# Mutations across a nanobody paratope facing a GAF domain

## The covered surface

The surface covered by the binder was a mixed one. Exposed aromatic and aliphatic side chains lay beside a short run of polar residues and several arginines, so the patch offered both greasy contacts and positive charge. It belonged to a GAF domain-containing protein from Pseudomonadota, and the binder was a nanobody, a single antibody domain that reads its target through three loops, CDR1 to CDR3. All structures and outcomes described here were computed, not measured, and whether any of these designs binds in reality is unknown.

Target sequence: MSTLLCKVMAFQPQEGDFLMIAGVGWKPGYVGHARAGADLESPAGFAFQTRRAVISNHLQAEARFRTPRILADHNVKRAINVVLLVADEPYGVLEVDSPLDGRFTEADLAFMRPLPIS

Starting nanobody sequence: QVQLQESGGGLVQAGGSLRLSCAVSGSISSFIILDWYRQAPGKQRELVASLIRGQPAEYADSVKGRFTITRDNAKNTVYLQMNSLKPEDTAVYYCHALRLGSSGRVPSEDYWGQGTQVTVSS

Co-folded model of the target and the binder:
Amino acid sequence: MSTLLCKVMAFQPQEGDFLMIAGVGWKPGYVGHARAGADLESPAGFAFQTRRAVISNHLQAEARFRTPRILADHNVKRAINVVLLVADEPYGVLEVDSPLDGRFTEADLAFMRPLPIS
Amino acid sequence: QVQLQESGGGLVQAGGSLRLSCAVSGSISSFIILDWYRQAPGKQRELVASLIRGQPAEYADSVKGRFTITRDNAKNTVYLQMNSLKPEDTAVYYCHALRLGSSGRVPSEDYWGQGTQVTVSS
Repeated sequence: MSTLLCKVMAFQPQEGDFLMIAGVGWKPGYVGHARAGADLESPAGFAFQTRRAVISNHLQAEARFRTPRILADHNVKRAINVVLLVADEPYGVLEVDSPLDGRFTEADLAFMRPLPIS
Repeated sequence: QVQLQESGGGLVQAGGSLRLSCAVSGSISSFIILDWYRQAPGKQRELVASLIRGQPAEYADSVKGRFTITRDNAKNTVYLQMNSLKPEDTAVYYCHALRLGSSGRVPSEDYWGQGTQVTVSS
């Protein structure tokens, strides 16, 4: 928990993918520039399209999703993704990541879900 | 416009069984998620059971081993078999479906039924 990373991935309608528009803990050059797929085979894409939070506590053994390049580049082992809604429409995803062994739980979602964006 | 219609609710004694049906007016195979939710008076709506394409069925802990979600693509129908019913299962049960969004166009479309009452007497 002392080494958590977090980011906001905003969906880009014209490109059809995500752009990292905000974040903490990422290497220089990522925020404002890093992109990731928004399809159902990524944790963030799945959370975005289904509006279901995704808890991935073992990314290296994850069968549901491909691990995004951004997470691999930072040796992220676990992640939690929650859709961000603006005026009830999906805008993007809030993601919390950790390179350390551990467990995200449903209790952690409670701190993320009621995060309105005006 | 896709419509979802639940049926099969009713009054049942504790320990009994009910089978809920959700008829879908469109092709059920176009949906990536087919769910049952429930909402008891004064409580938030909660997910009960979920069919997600390519994944095993998932259940709320409170219903595991007692409820089974299935689908019949030929009849465009989703079912919830509810066994060993308890008074705590009393709620309005809602069918929910989510259609896959196109790459580059988001978001996915979700649809809700009107609900069917299930009442379990002690």

Residues are numbered sequentially along each chain as shown, not by an antibody numbering scheme.

On the target, Phe46, Gln49 and Thr50 came from helical segments, Pro90 from a strand, and Leu40, Arg51, Arg52 and Arg64 from loops. In the starting nanobody, CDR1 placed Ile32 on Leu40 and Ile33 on Thr50 and Arg52, while Asp35 formed a salt bridge with Arg52. CDR2 contributed a hydrogen bond from Ser50 to Arg52, with Ile52 against Phe46 and Gln55 against Arg64. CDR3 supplied the rest: Leu98 met Thr50, Leu100 met Leu40, Pro107 met Pro90, Ser108 hydrogen-bonded around Gln49 and Arg51, and Asp110 paired with Arg51. This nanobody was the first template; each design was compared with the template of the moment and replaced it only if predicted to be better.

## CDR1 and the tip of CDR3, around Arg52 and Leu40

The first design carried Asp35→Lys. The original aspartate, in CDR1, held the salt bridge with the target's Arg52. The lysine design was a poorer predicted binder, and the template stayed as it was. The model could not place the variant with confidence, so no new contacts can be described. The likely reason is charge: lysine puts a positive group where a negative one had faced an arginine.

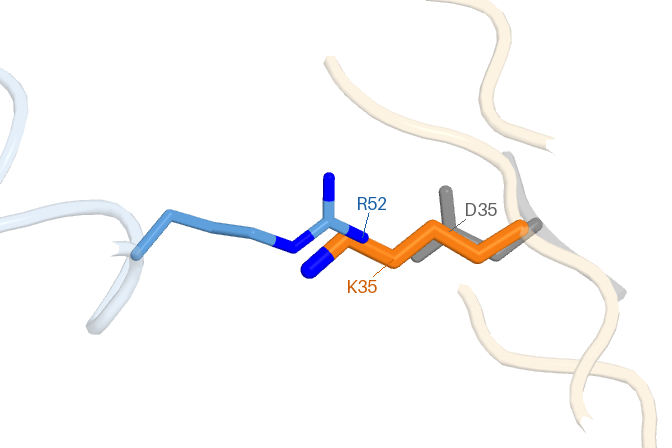
Asp35→Lys beside the target's Arg52, with the old side chain in gray, the new one in orange and the target residue in blue; the variant is laid onto the earlier design's pose. Each close-up shows one of several predicted models, with close polar atoms joined by dashes; the text counts only contacts that most of the models share.

The next design combined Asp35→Asn + Gly104→Leu. Asp35 was again the partner of Arg52, whereas Gly104, in CDR3, had no steady contact with the target. Together the mutations were predicted to impair binding, and neither was kept. No reliable placement emerged for either new side chain. Asparagine is polar but uncharged, so a lost salt bridge may have contributed, though the share owed to Leu104 could not be separated.

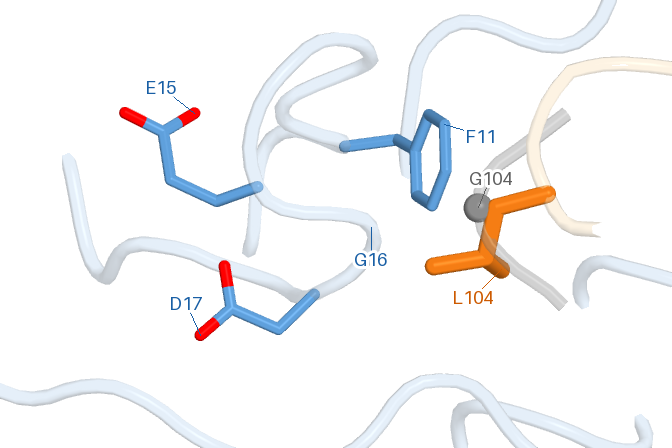
Gly104→Leu near Phe11, Glu15, Gly16 and Asp17 of the target, with the variant laid onto the earlier design's pose.

Ile33→Glu + Gly101→Tyr followed. Ile33 packed against Thr50 and Arg52 of the target, while Gly101 in CDR3 touched nothing steadily. This design too was a poorer predicted binder, and the template was retained. Its interface was not modelled with confidence. A glutamate might have been expected to suit the nearby Arg52, but it also replaced a hydrophobic side chain with a charged one; with a bulky tyrosine added at the same time, the cause remained open.

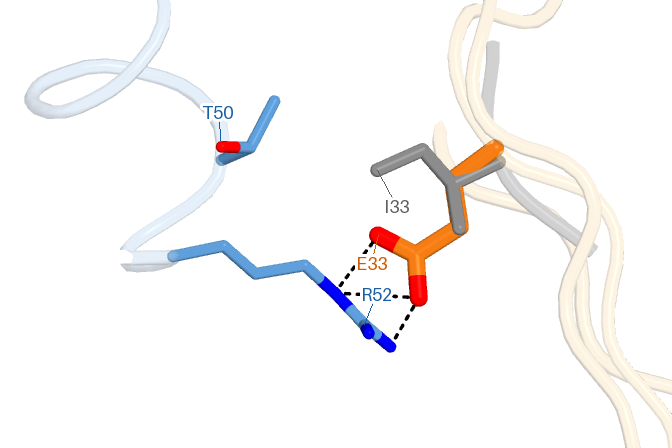
Ile33→Glu beside Thr50 and Arg52 of the target.

In Asp35→Ser + Leu100→Phe, the first mutation again removed the partner of Arg52, and the second replaced a CDR3 leucine that lay against the target's Leu40. The pair brought a predicted loss, and the template did not change. Neither replacement could be assigned trustworthy contacts. Serine, small and neutral, cannot form the salt bridge, which is a plausible part of the loss; whether the larger, aromatic Phe100 helped or hurt was not shown.

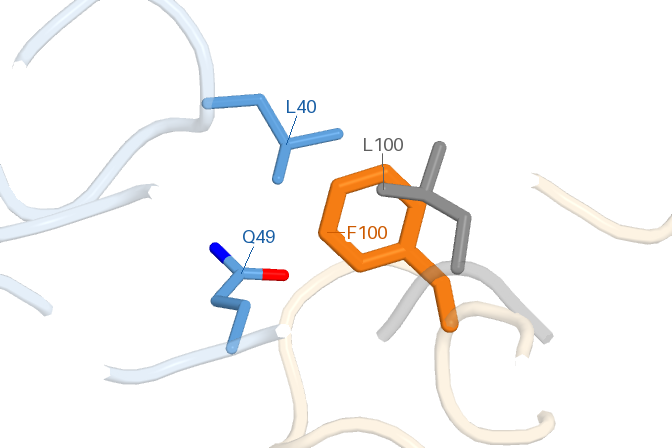
Leu100→Phe near Leu40 and Gln49 of the target, with the variant laid onto the earlier design's pose.

Ile32→Trp + Gly104→Asn changed the other isoleucine of CDR1, which rested on Leu40, together with the contact-free glycine of CDR3. The prediction was again for poorer binding, and both mutations were dropped. The complex was too uncertain to say where either side chain went. Tryptophan is much larger than isoleucine and may not have fitted the same space, but the asparagine was never tested apart from it.

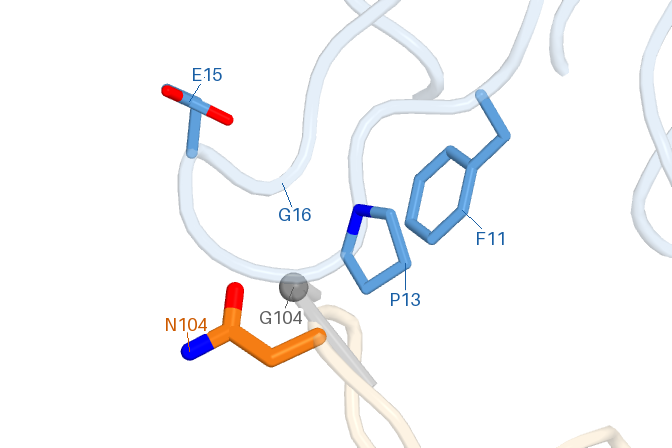
Gly104→Asn near Phe11, Pro13, Glu15 and Gly16 of the target.

## The far arm of CDR3 and the CDR1 contact with Thr50

Val106→Gln + Ser108→Tyr moved the changes to the arm of CDR3 running past Gln49. Val106 made only slight contact with that residue. Ser108 did more: its side chain hydrogen-bonded to the backbone of Gln49, and its own backbone hydrogen-bonded to Arg51. The design was predicted to bind less well than the template, which was left in place. The model gave no dependable view of the altered arm. Tyrosine is far bulkier than serine, so crowding at position 108 is a reasonable inference, although Gln106 may have played a part.

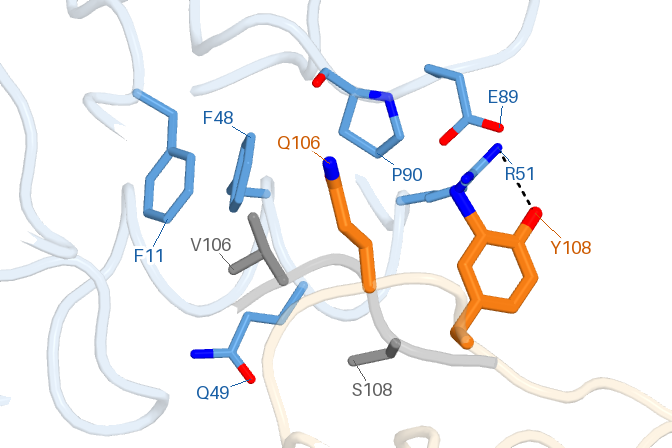
Ser108→Tyr and Val106→Gln near Phe11, Phe48, Gln49, Arg51, Glu89 and Pro90 of the target.

Ile33→Val + Gly101→Ser returned to the isoleucine packed on Thr50 and Arg52, and to the glycine without a steady contact. The outcome was a large predicted gain, and both mutations entered the template. Val33 still packed on Thr50 but no longer on Arg52, and Ser101 touched nothing steadily. Around them, Ile32 gained Gln49, Ile52 gained Thr50 and Arg52, and Gln55 left Arg64. Valine is slightly smaller than isoleucine but equally hydrophobic, which may have let the neighbouring side chains settle closer. The two mutations were not tested separately, so the gain belongs to the pair.

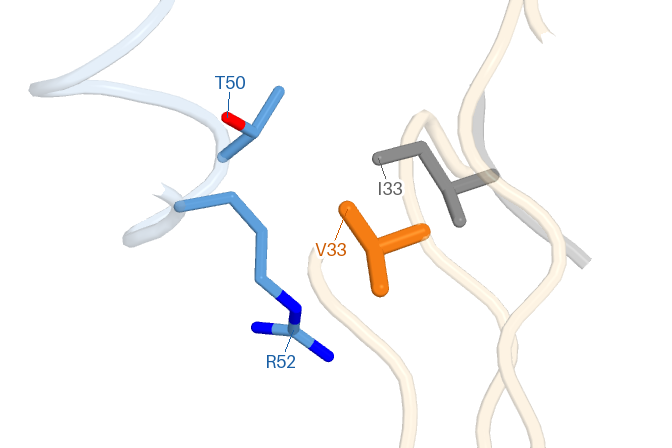
Ile33→Val beside Thr50 and Arg52 of the target.

Asp35→Asn + Pro107→Ser was built on this new template. Asp35 still paired with Arg52, and Pro107, in CDR3, packed against Phe48 and Pro90 of the target. The double mutant was a much poorer predicted binder, and the template stood. Its pose could not be trusted, so the contacts of Asn35 and Ser107 remained unknown. The changes removed a charge facing an arginine and a nonpolar surface facing a phenylalanine and a proline; either loss, or both, could account for the result.

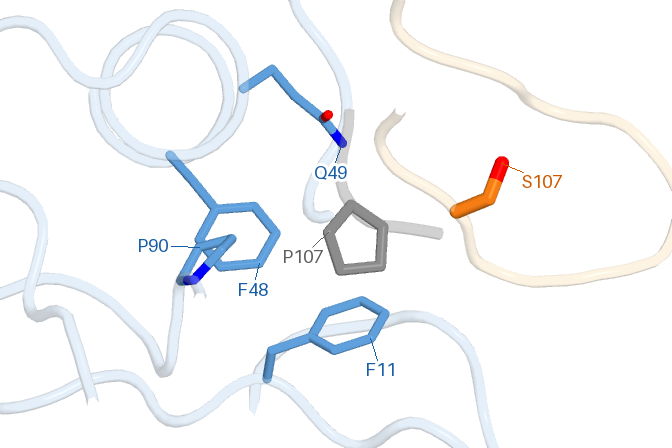
Pro107→Ser near Phe11, Phe48, Gln49 and Pro90 of the target, with the variant laid onto the earlier design's pose.

## The CDR3 tip and the CDR2 face

Gly104→Gln was made alone, at the CDR3 glycine that had no steady contact with the target. It was predicted to improve binding, and Gln104 joined the template. The new side chain packed on Asp39 and Leu40 and hydrogen-bonded to the backbone of Leu40, while the neighbouring Arg105 gained packing on Gly16. The probable reason is simple: glycine has no side chain to offer, whereas glutamine is long and polar enough to meet an exposed stretch of backbone.

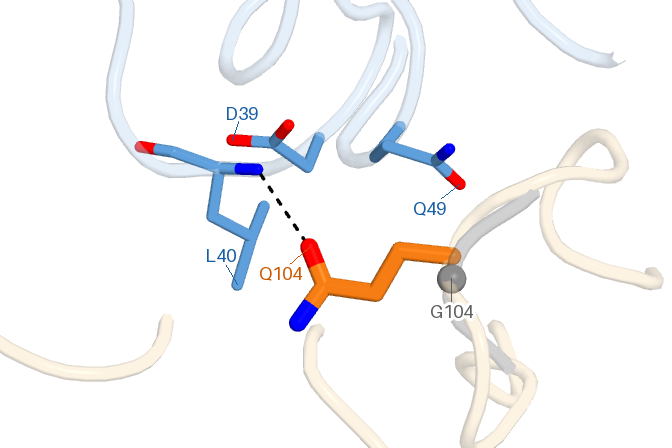
Gly104→Gln beside Asp39, Leu40 and Gln49 of the target.

Ile52→Gln + Asp110→Glu touched both CDR2 and the end of CDR3. Ile52 by then packed on Phe46, Thr50 and Arg52, and Asp110 held its salt bridge with Arg51. The design was predicted to be about equal to the template, so neither mutation was adopted. Gln52 kept only the contact with Arg52, Gln55 left Phe46, and Ser108 lost a hydrogen bond to Arg51. Glu110 preserved the salt bridge, as its matching charge would suggest. The contacts lost elsewhere do not explain why the prediction held level.

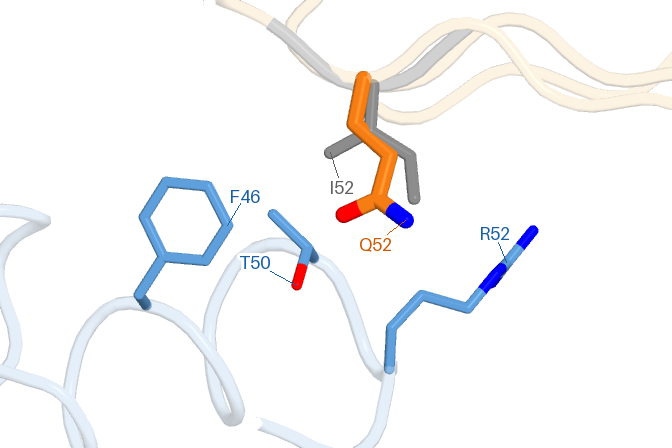
Ile52→Gln near Phe46, Thr50 and Arg52 of the target.

In Gln55→Pro + Arg105→Tyr, the CDR2 glutamine had packed on Phe46, and the CDR3 arginine had packed on Gly16 while its side chain hydrogen-bonded to the backbone of Glu15. A large predicted loss followed, and the template was unchanged. The whole binder shifted. Pro55 had no steady contact, and Tyr105 only grazed Arg51, Glu89 and Pro90. CDR1 suffered as well: Ile32 left Gln49 and Thr50, and Val33 left Thr50. The shifted pose gained a hydrogen bond from Arg53 to the backbone of Leu40 and salt bridges from the binder's Glu58 and Asp61 to the target's Arg64 and Arg103. These polar gains apparently did not repay the lost contacts, but the two mutations cannot be ranked as causes.

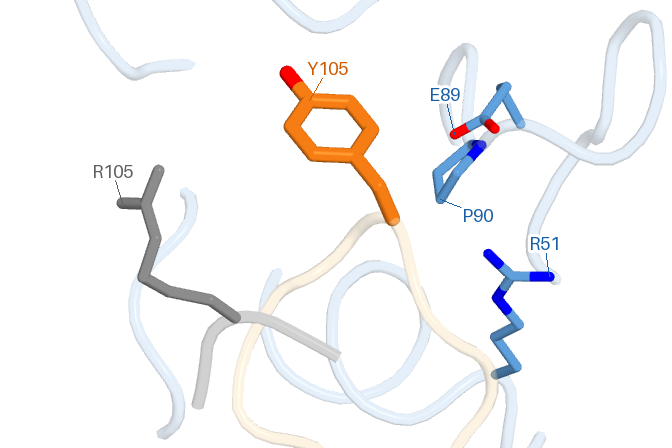
Arg105→Tyr near Arg51, Glu89 and Pro90 of the target, with the old binder laid onto the new pose.

## The CDR2 edge and the two ends of the CDR3 arm

Ala57→Pro altered a CDR2 residue with no steady contact with the target. The predicted binding was essentially unchanged, and the alanine was kept. Pro57 made no steady contact either, which fits a position lying outside the interface.

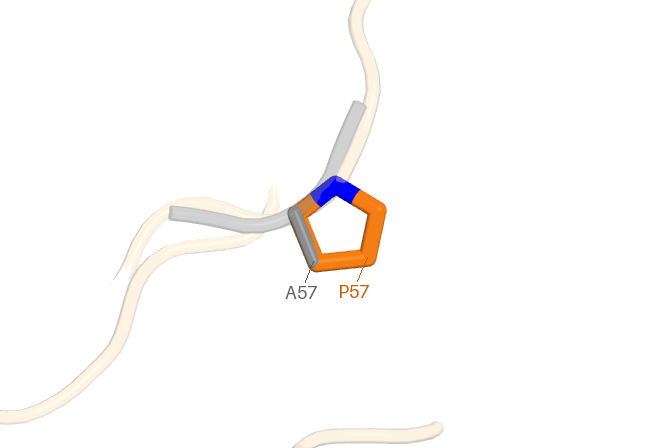
Ala57→Pro in CDR2, where no target residue is close enough to be drawn.

Arg105→His tested the CDR3 arginine by itself, with its packing on Gly16 and its hydrogen bond to the backbone of Glu15. This design came out level with the template, and the arginine remained. His105 hydrogen-bonded to the backbone of Pro13 and Gln14 and packed on Glu15 and Gly16. In exchange, Gln104 lost its packing on Asp39 and its hydrogen bond to the backbone of Leu40, and the backbone of Val106 lost a hydrogen bond to Gln49. Histidine is also polar and able to hydrogen-bond, so new contacts may have offset the old ones.

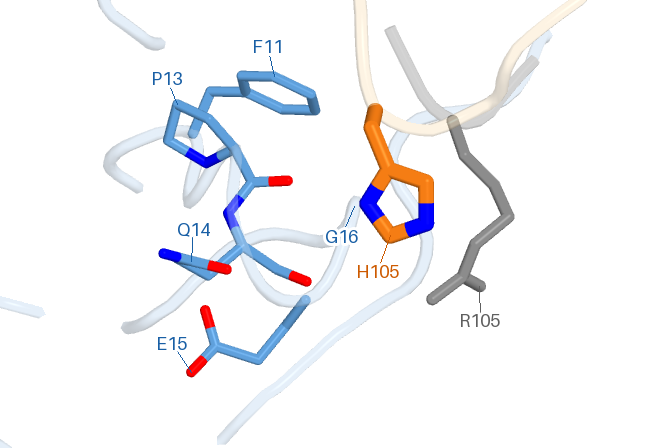
Arg105→His near Phe11, Pro13, Gln14, Glu15 and Gly16 of the target.

Gln104→Gly + Ser108→Pro changed two contact residues at once. Gln104 packed on Asp39 and Leu40 and hydrogen-bonded to the backbone of Leu40. Ser108 used both its backbone and its side chain to hydrogen-bond with Gln49 and Arg51. The pair made a far poorer predicted binder, and neither change was kept. Gly104 had no steady contact. Pro108 packed on Gln49 and kept a backbone hydrogen bond to Arg51, but the other hydrogen bonds were gone. Leu100 also left Leu40 and Gln49, and Arg105 left Gly16. Glycine lacks a side chain and proline lacks serine's hydroxyl, so both swaps probably cost polar contacts, in proportions that remained unknown.

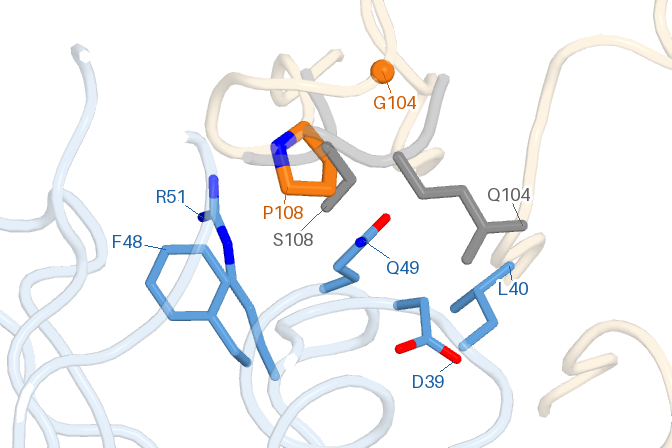
Ser108→Pro and Gln104→Gly near Asp39, Leu40, Phe48, Gln49 and Arg51 of the target.

Arg53→Phe addressed a CDR2 arginine that made only glancing contact with Leu40 and Phe46. The prediction barely moved, and the arginine was retained. Phe53 grazed Phe46 alone. An aromatic ring might have been expected to favour a phenylalanine, but the contact was too slight for that to matter visibly.

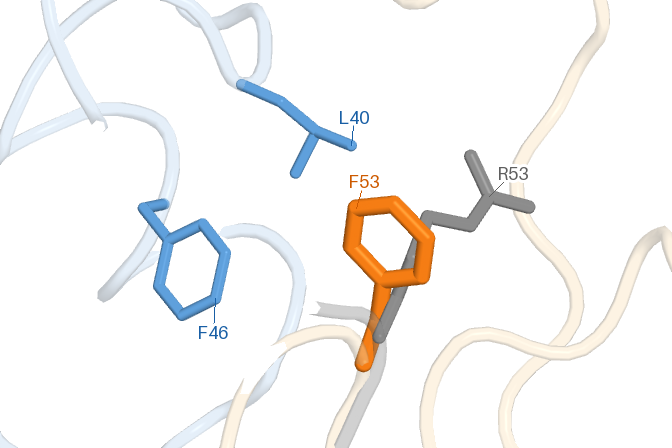
Arg53→Phe near Leu40 and Phe46 of the target.

Ala57→Pro + Asp110→Pro joined the contact-free CDR2 position to the CDR3 aspartate that formed the salt bridge with Arg51. The combination was a better predicted binder, and both prolines entered the template. Pro57 again made no steady contact. Pro110 replaced the salt bridge with packing on Arg51, and Ser108 lost a hydrogen bond to the same arginine. Because Ala57→Pro alone had made no clear difference, the gain probably depended on Pro110, though an effect of the two together cannot be excluded. The contacts themselves, with a charge pair lost, do not explain the improvement.

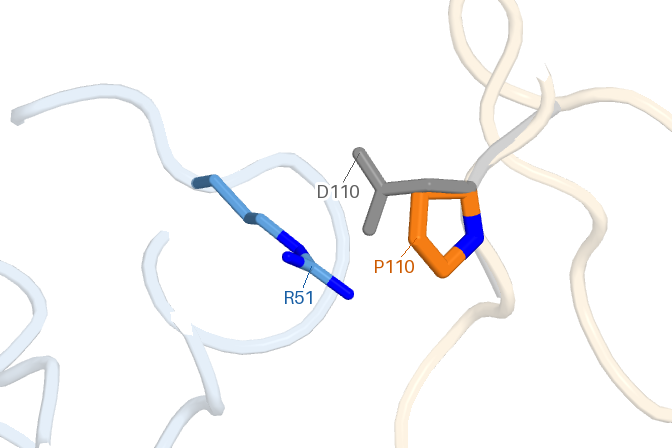
Asp110→Pro beside Arg51 of the target.

This was the overall best design. It differed from the starting nanobody by Ile33→Val, Gly101→Ser, Gly104→Gln, Ala57→Pro and Asp110→Pro, and it was a far better predicted binder than that starting point, with a confidently modelled interface.

Final nanobody sequence: QVQLQESGGGLVQAGGSLRLSCAVSGSISSFIVLDWYRQAPGKQRELVASLIRGQPPEYADSVKGRFTITRDNAKNTVYLQMNSLKPEDTAVYYCHALRLSSSQRVPSEPYWGQGTQVTVSS

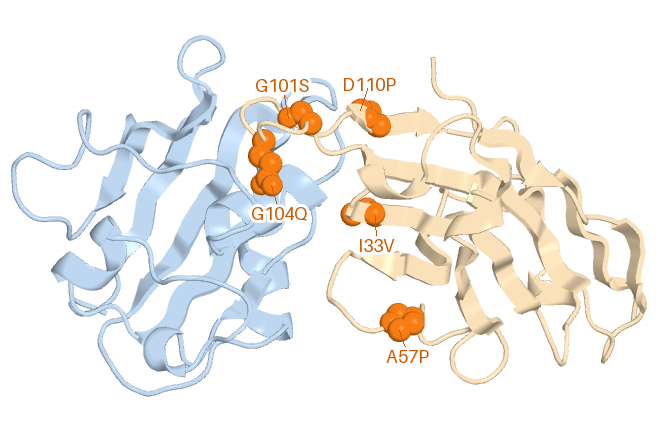
The whole final complex, with the target in pale blue, the binder in pale orange and the side chains that differ from the start as orange spheres.

## What this surface asked of a binder

The predictions favored a negative charge at position 35, facing the target's Arg52. Lysine, asparagine and serine there all accompanied poorer designs, although only lysine was tested alone. Beside it, position 33 favored a compact hydrophobic residue against Thr50: valine came with a large gain and glutamate with a loss, each alongside a change at 101. Ile32, Ile52, Leu98 and Leu100 completed the hydrophobic contacts. Tryptophan at 32 and phenylalanine at 100 appeared only in poorer pairs, so enlarging these residues had no support.

In CDR3, the clearest single lesson was glutamine at 104, which reached Asp39 and the backbone of Leu40. Leucine and asparagine had not helped there in combination. Position 105 favored a polar side chain able to hydrogen-bond to the loop around Glu15; arginine and histidine were predicted to be equivalent, while tyrosine appeared in a much poorer pair. Pro107 offered a nonpolar face to Phe11, Phe48 and Pro90, and its only replacement, serine, came with a large loss. Small, polar Ser108 was best left alone, since tyrosine and proline both accompanied losses.

Not every charge pair was worth protecting. The salt bridge from position 110 to Arg51 could apparently give way to proline, whereas the one from Asp35 never did so without a predicted loss. Positions 53 and 57 had little influence when changed alone. For this target, the predictions therefore favored keeping Asp35, the hydrophobic cluster and Ser108 intact, and adding polar reach at the tip of CDR3.